Target, an EfeO-type cupredoxin-like domain-containing protein from Acidobacteriota: MGLVAVERPKPKTHTVIIEGMRFQPESLTVARGDTIVWVNKDMFPHTATSEGGRFDSQSIQAEKSWTFTAGKKGEFAYTCTFHPTMKAVLYVK

Starting minibinder, 65 residues: SEFNFDPEIERIIRGVSDDPEKVRKFYRQAALAYRAMTAEGKSRAEIVRYIRMSAEVQRRKYGGR

Structure prediction before any mutation:
């Protein structure tokens, strides 16, 4: 067989479900280059808005989704701005 | 235990869809939203508006105008 795995590591896609006024999971670790899809399963709009402005989905309408590509390592706490008590953290390694 | 909405909100929720399962889901989520927004210091008017606007979006999905 060949010398080397010829395939570059492919970006993974991770899903965060928004349902019951919660992010699921509330803690997610991804690699740089991965994508995250927030899927709003509530019948109400939500946002995924990071502290410090790294990402802001704006309004994710009911039954819609938003996709973000993780480009910078770090720890990014985020909330829904309609419901600041909805909290989660994205770790990018 | 059950969340007791005033008659205005009850009417909004009951009108969200002809599908009883969707009405039930909307009711549960409206109760969660109301409690969360109250704890966050939102006014009743803000909460009602959020529920109403959300219900209107849902109605467009399932019925005529």
């Amino acid at each position: 067989m060949g010398l080397v795995a010829v395939e570059r590591p492919k970006p993974k896609t991770h899903t965060v479900i928004i349902e019951g006024m919660r992010f699921q999971p509330e803690s997610l670790t991804v690699a740089r280059g991965d994508t995250i899809v927030w899927v709003n399963k509530d019948m109400f709009p939500h946002t995924a808005t990071s502290e410090g402005g790294r990402f802001d989905s704006q309004s994710i309408q009911a039954e819609k989704s938003w996709t973000f590509t993780a480009g910078k390592k770090g720890e990014f706490a985020y909330t829904c701005t309609f419901h600041p008590t909805m909290k989660a953290v994205l770790y990018v390694k | 235990s059950e969340f007791n909405f005033d008659p205005e909100i009850e009417r909004i929720i009951r009108g969200v869809s002809d599908d009883p399962e969707k009405v039930r889901k909307f009711y549960r989520q409206a109760a969660l939203a109301y409690r969360a927004m109250t704890a966050e210091g939102k006014s009743r008017a803000e909460i009602v508006r959020y529920i109403r606007m959300s219900a209107e979006v849902q109605r467009r999905k399932y019925g005529g105008r």

The site lay mainly on the target's loops, where M21, M43, F44, P45, F82 and H83 offered a largely nonpolar surface bordered by polar residues such as K41, D42, T85 and E63. The binder addressed it with its second and third helices, and every mutation below was made in the binder. All structures and changes in binding were computed, not measured.

## Round 1: positions 50 and 62

Following Y to F at position 50 and Y to N at position 62, the predicted complex was less stable. In helix 3, Y50 had packed against target F44, P45, F82 and H83, hydrogen-bonding to H83 and the P45 backbone. Phenylalanine kept the packing but lacked the hydroxyl for those bonds, a likely cost, while N62 gave up a marginal contact with target E63.

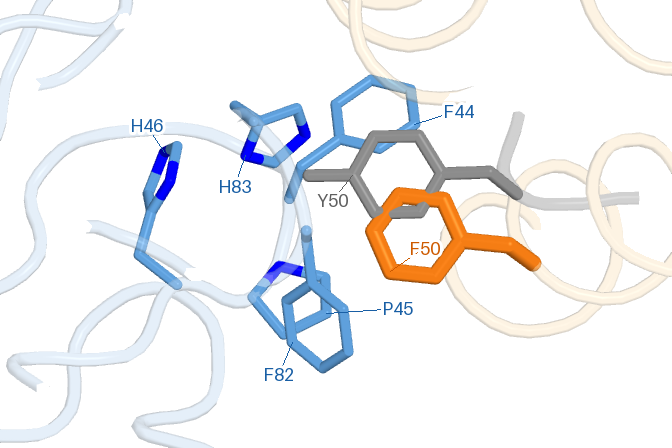
Y to F at position 50 near target F44, P45, F82 and H83, with the old side chain gray, the new one orange and the target's residues blue. Only one of the repeated predictions is pictured each time, with dashes for its possible hydrogen bonds; some don't hold up in repeat predictions, and the text doesn't count them.

## Round 2: positions 54 and 58

With S to A at position 54 and Q to I at position 58, the complex was expected to be more stable. These helix 3 positions still lay against target F44 and M43, respectively. Nonpolar side chains probably suited those partners better, even though binder K61 lost its salt bridge to target E63 and came near the like-charged target K64. Both mutations entered the running best.

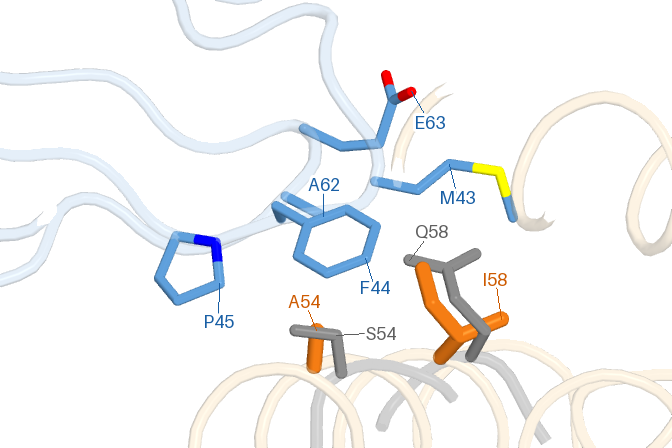
S to A at position 54 and Q to I at position 58, near target M43 and F44.

## Round 3: positions 26 and 37

For the variant with F to L at position 26 and M to Q at position 37, predicted binding was far weaker than that of the running best. In helix 2, F26 had covered target M43 and F44, but leucine reached only M43. Glutamine scarcely met target H83, against which methionine had rested. Either loss of nonpolar contact could have been responsible.

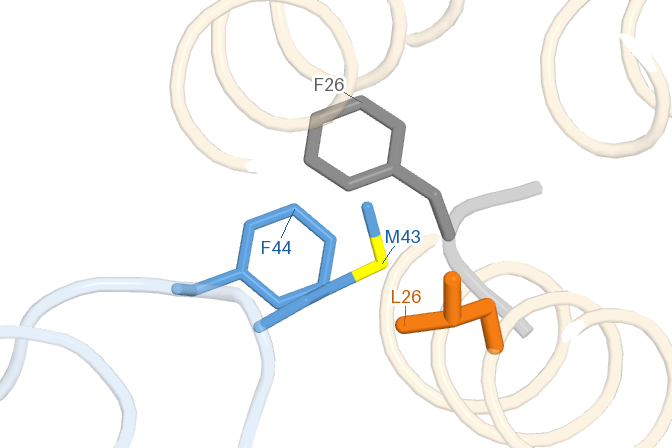
F to L at position 26, beside target M43 and F44.

## Round 4: positions 40 and 42

The pairing of E to L at position 40 with K to L at position 42 greatly worsened predicted binding. Binder E40, in helix 2, had packed against target H83, P84 and T85 and hydrogen-bonded to the side chain and backbone of T85. Leucine could accept no such bonds and only grazed T85. The binder's loop residue K42 had been peripheral, making position 40 the likelier cause.

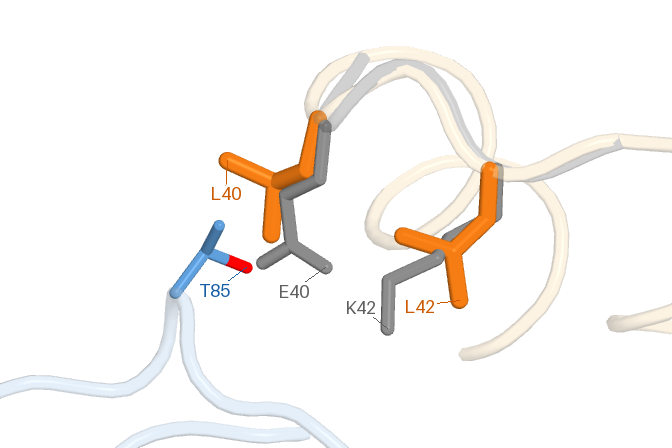
E to L at position 40 and K to L at position 42, with target T85 and the old binder laid onto the new pose.

## Round 5: positions 22 and 33

After K to W at position 22 and A to W at position 33, the modelled complex was far less stable. K22 had leaned on target M43, and A33 had lightly touched target M21 and H83. The variant could not be placed with confidence, so crowding by tryptophan remained only a plausible explanation.

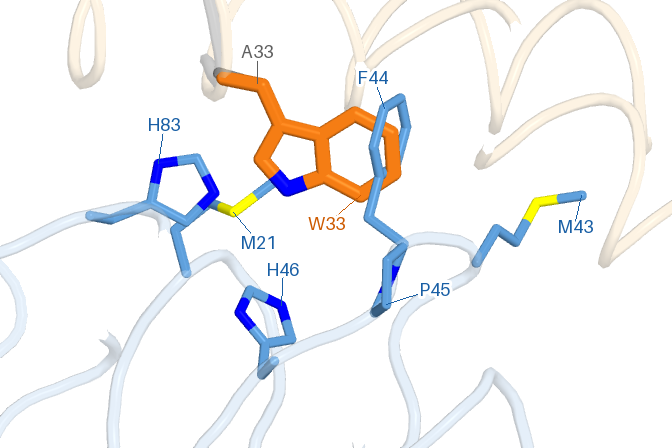
A to W at position 33, laid onto the earlier design's pose near target M21, F44 and H83.

## Round 6: positions 37 and 54

Once the binder acquired M to L at position 37 and A to S at position 54, the complex was predicted to be less stable. Leucine still met target H83 and serine target F44, although binder L32 left target M21. The contacts explained little, but the result fitted a preference for alanine over serine beside F44.

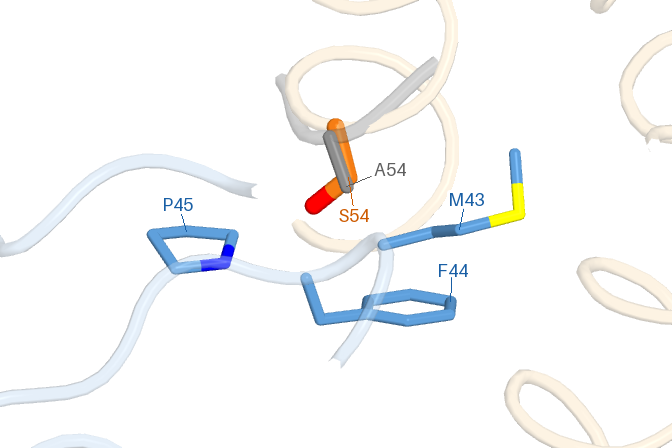
A to S at position 54, near target M43, F44 and P45.

## Round 7: positions 25 and 44

The variant assessed next carried K to E at position 25 and R to H at position 44, and its computed binding was on par with that of the running best. Glutamate kept lysine's contact with target M43 but lost its hydrogen bond to the target K41 backbone, which therefore seemed dispensable. Binder position 44 made no lasting contact in either form. Neither mutation was kept.

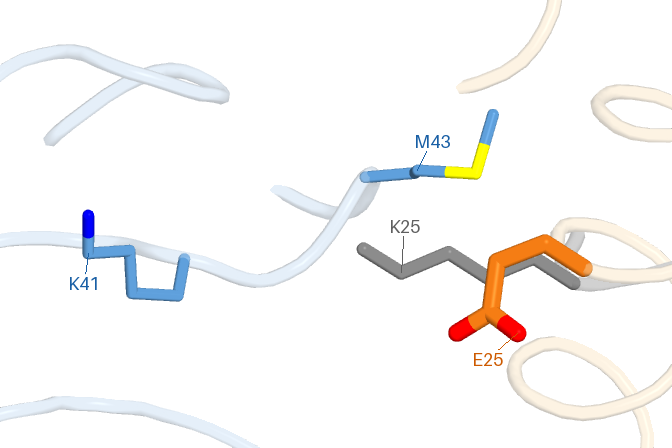
K to E at position 25, beside target K41 and M43.

## Round 8: positions 42 and 50

Together, K to M at position 42 and Y to W at position 50 made predicted binding much worse. No reliable pose emerged. Binder K42 had only brushed target T81 and F82, so suspicion fell on tryptophan, which was bulkier than Y50 and lacked its hydroxyl.

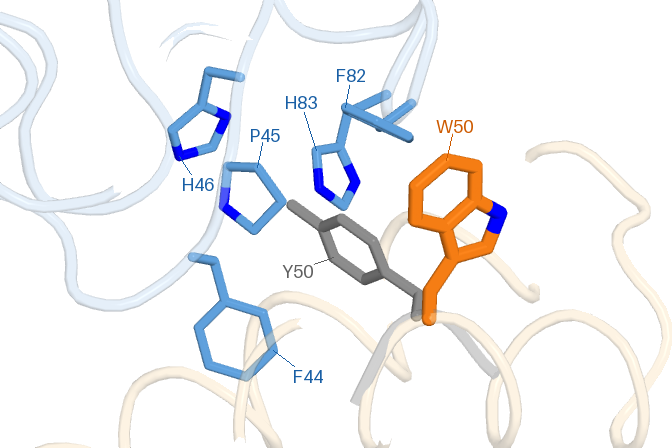
Y to W at position 50, laid onto the earlier design's pose near target F44, P45, F82 and H83.

## Round 9: positions 25 and 62

Following K to E at position 25 and Y to E at position 62, the predicted complex was about equally stable. E25 again retained target M43 without bonding to target K41, and E62 lost tyrosine's faint contact with target E63. Both positions appeared tolerant, which pointed to position 50 as the main cost in round 1. The running best stayed unchanged.

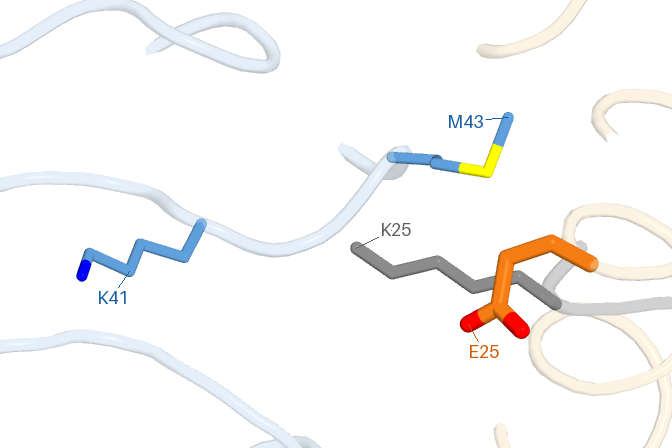
K to E at position 25, with target K41 and M43.

## Round 10: positions 54 and 57

Given A to F at position 54 and V to F at position 57, the complex was expected to be far less stable. F54 reached target P45 as well as F44, while F57, like valine, only skimmed target Q61. Binder A30 lost target F44, binder M37 lost target H83, and binder Y50 lost its bond to the P45 backbone. The added bulk had probably pushed neighbouring residues out of register.

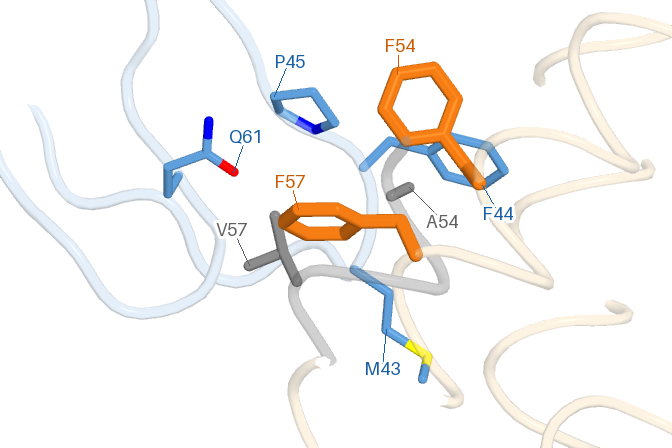
A to F at position 54 and V to F at position 57, near target F44, P45 and Q61.

## Round 11: positions 30 and 40

With A to Y at position 30 and E to N at position 40, predicted binding fell far below that of the running best. Tyrosine still met target F44, but the shorter asparagine touched only target P84, forfeiting glutamate's bonds to T85. Binder M37 also left target H83. Excess bulk at 30, insufficient reach at 40, or both could have accounted for this.

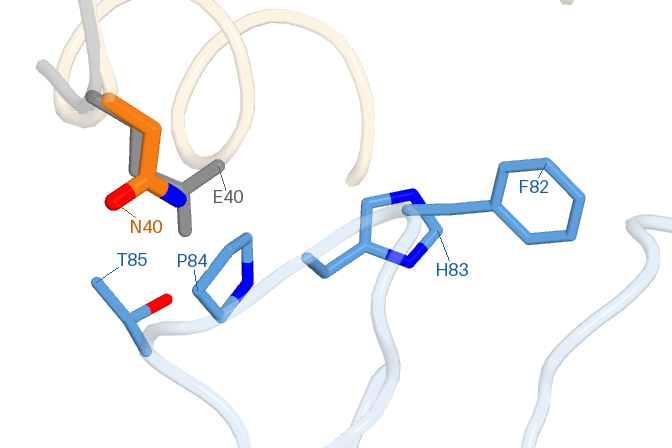
E to N at position 40, near target H83, P84 and T85.

## Round 12: positions 33 and 36

The combination of A to V at position 33 and A to Y at position 36 worsened predicted binding. In helix 2, valine packed against target M21 and F44, and tyrosine against M21, where both alanines had made only glancing contacts. More packing thus brought no benefit, for reasons the contacts left unclear.

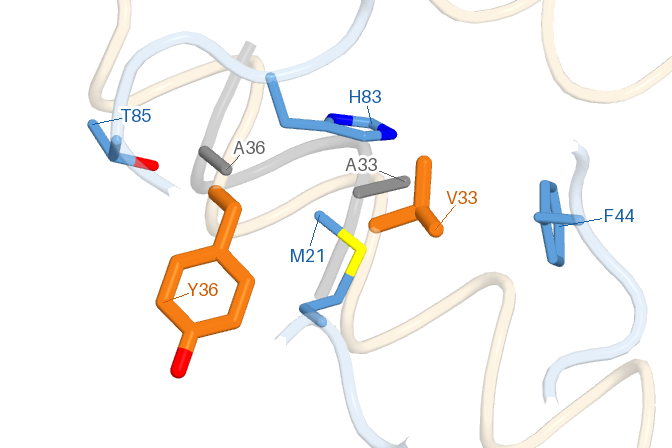
A to V at position 33 and A to Y at position 36, near target M21, F44 and H83.

## Round 13: positions 51 and 61

After I to L at position 51 and K to H at position 61, the modelled complex was less stable. Leucine retained isoleucine's contact with target F44, but histidine lost lysine's packing against target E63 and merely brushed target K64. Binder A30 and L32 also slipped from target F44 and M21, suggesting a poorer overall fit.

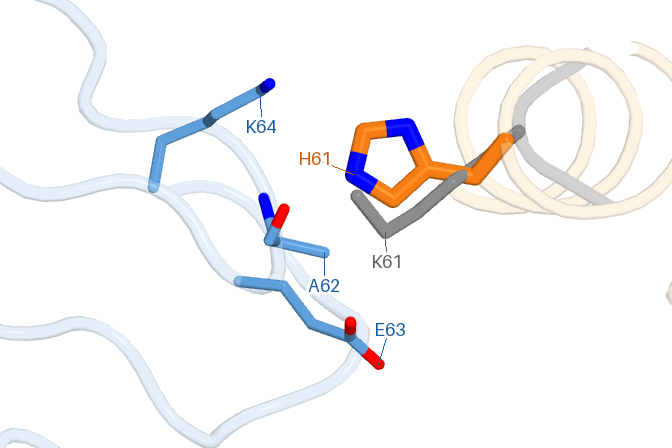
K to H at position 61, near target E63 and K64.

## Round 14: positions 37 and 50

With M to K at position 37 and Y to F at position 50, the complex was expected to be much less stable. Both positions lost target H83, and F50 again lacked tyrosine's hydrogen bonds. Binder E40 also lost its bond to the target T85 side chain. The drop exceeded that of round 1, suggesting that lysine was a poor substitute for methionine here.

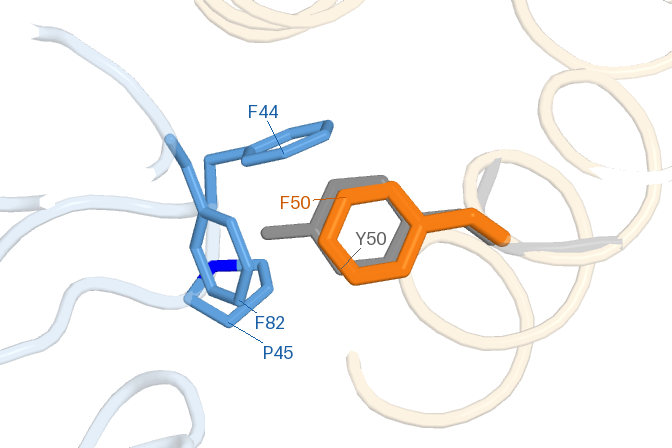
Y to F at position 50 near target F44, P45 and F82, with the old binder laid onto the new pose.

## Round 15: positions 33 and 61

For the variant with A to N at position 33 and K to L at position 61, predicted binding was stronger than that of the running best. Where alanine had made little contact, asparagine packed against target M21, F44 and H83 and hydrogen-bonded to H83. Leucine kept the contact with target E63 while removing a positive charge near target K64, and binder Y62 gained a hydrogen bond to E63. These gains apparently outweighed the bonds lost from binder K25, Q29 and E40 to target K41, D42 and the T85 backbone. Both mutations were carried forward.

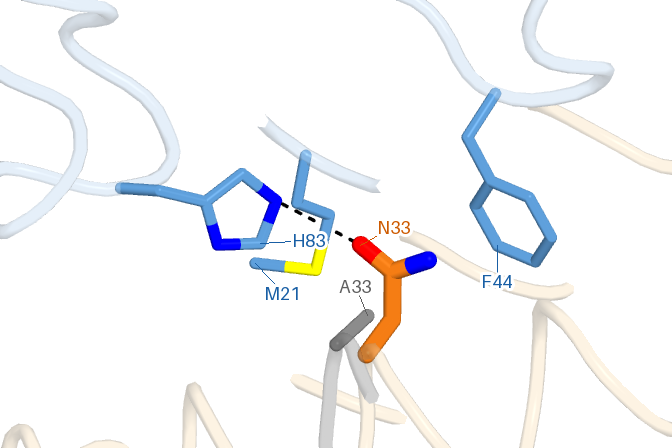
A to N at position 33, among target M21, F44 and H83.

## Round 16: positions 30 and 33

The pairing of A to Y at position 30 with N to Q at position 33 sharply worsened predicted binding and left no trustworthy pose. Tyrosine may have crowded target F44, where alanine had fitted, and the longer glutamine may have been unable to reproduce asparagine's bond to target H83.

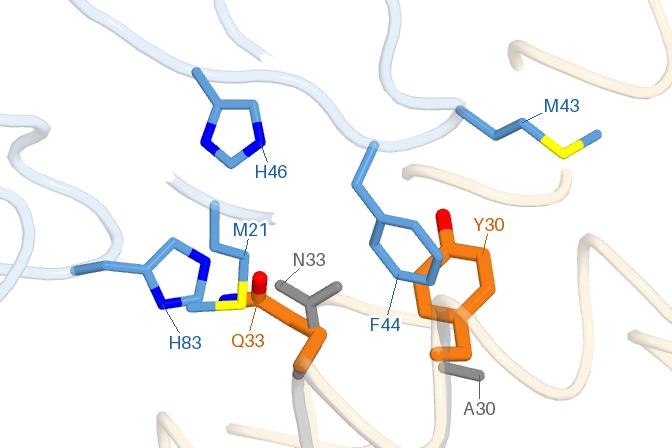
N to Q at position 33 and A to Y at position 30, laid onto the earlier design's pose near target M21, F44 and H83.

## What the predictions favored

The best design came from round 15 and carried N33, A54, I58 and L61. It had a confidently modelled interface and was predicted to bind far better than the start.

Final sequence: SEFNFDPEIERIIRGVSDDPEKVRKFYRQAALNYRAMTAEGKSRAEIVRYIRMAAEVIRRLYGGR

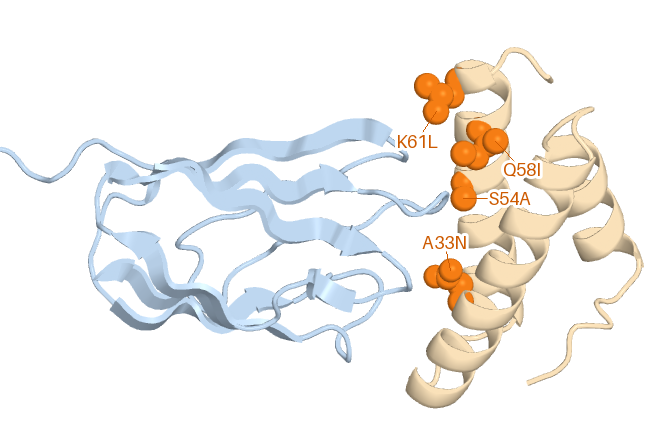
The final complex, with the target pale blue, the binder pale orange and the side chains that differ from the start as orange spheres.

Since mutations came in pairs, individual preferences remained inferences. The predictions favored nonpolar cover for target M43 and F44, supplied by binder F26, I51 and I58, with small alanines at 30 and 54. Around target H83 they favored binder M37 for packing and well-placed polar groups: the hydroxyl of Y50, the compact amide of N33, and the carboxylate of E40 reaching target T85. At the rim, an uncharged leucine at binder position 61 appeared to suit, and binder position 25 tolerated a charge reversal. The changes to avoid were large aromatics at binder positions 30, 33 and 54, polar replacements for M37, and loss of the hydrogen-bonding groups of Y50 or E40.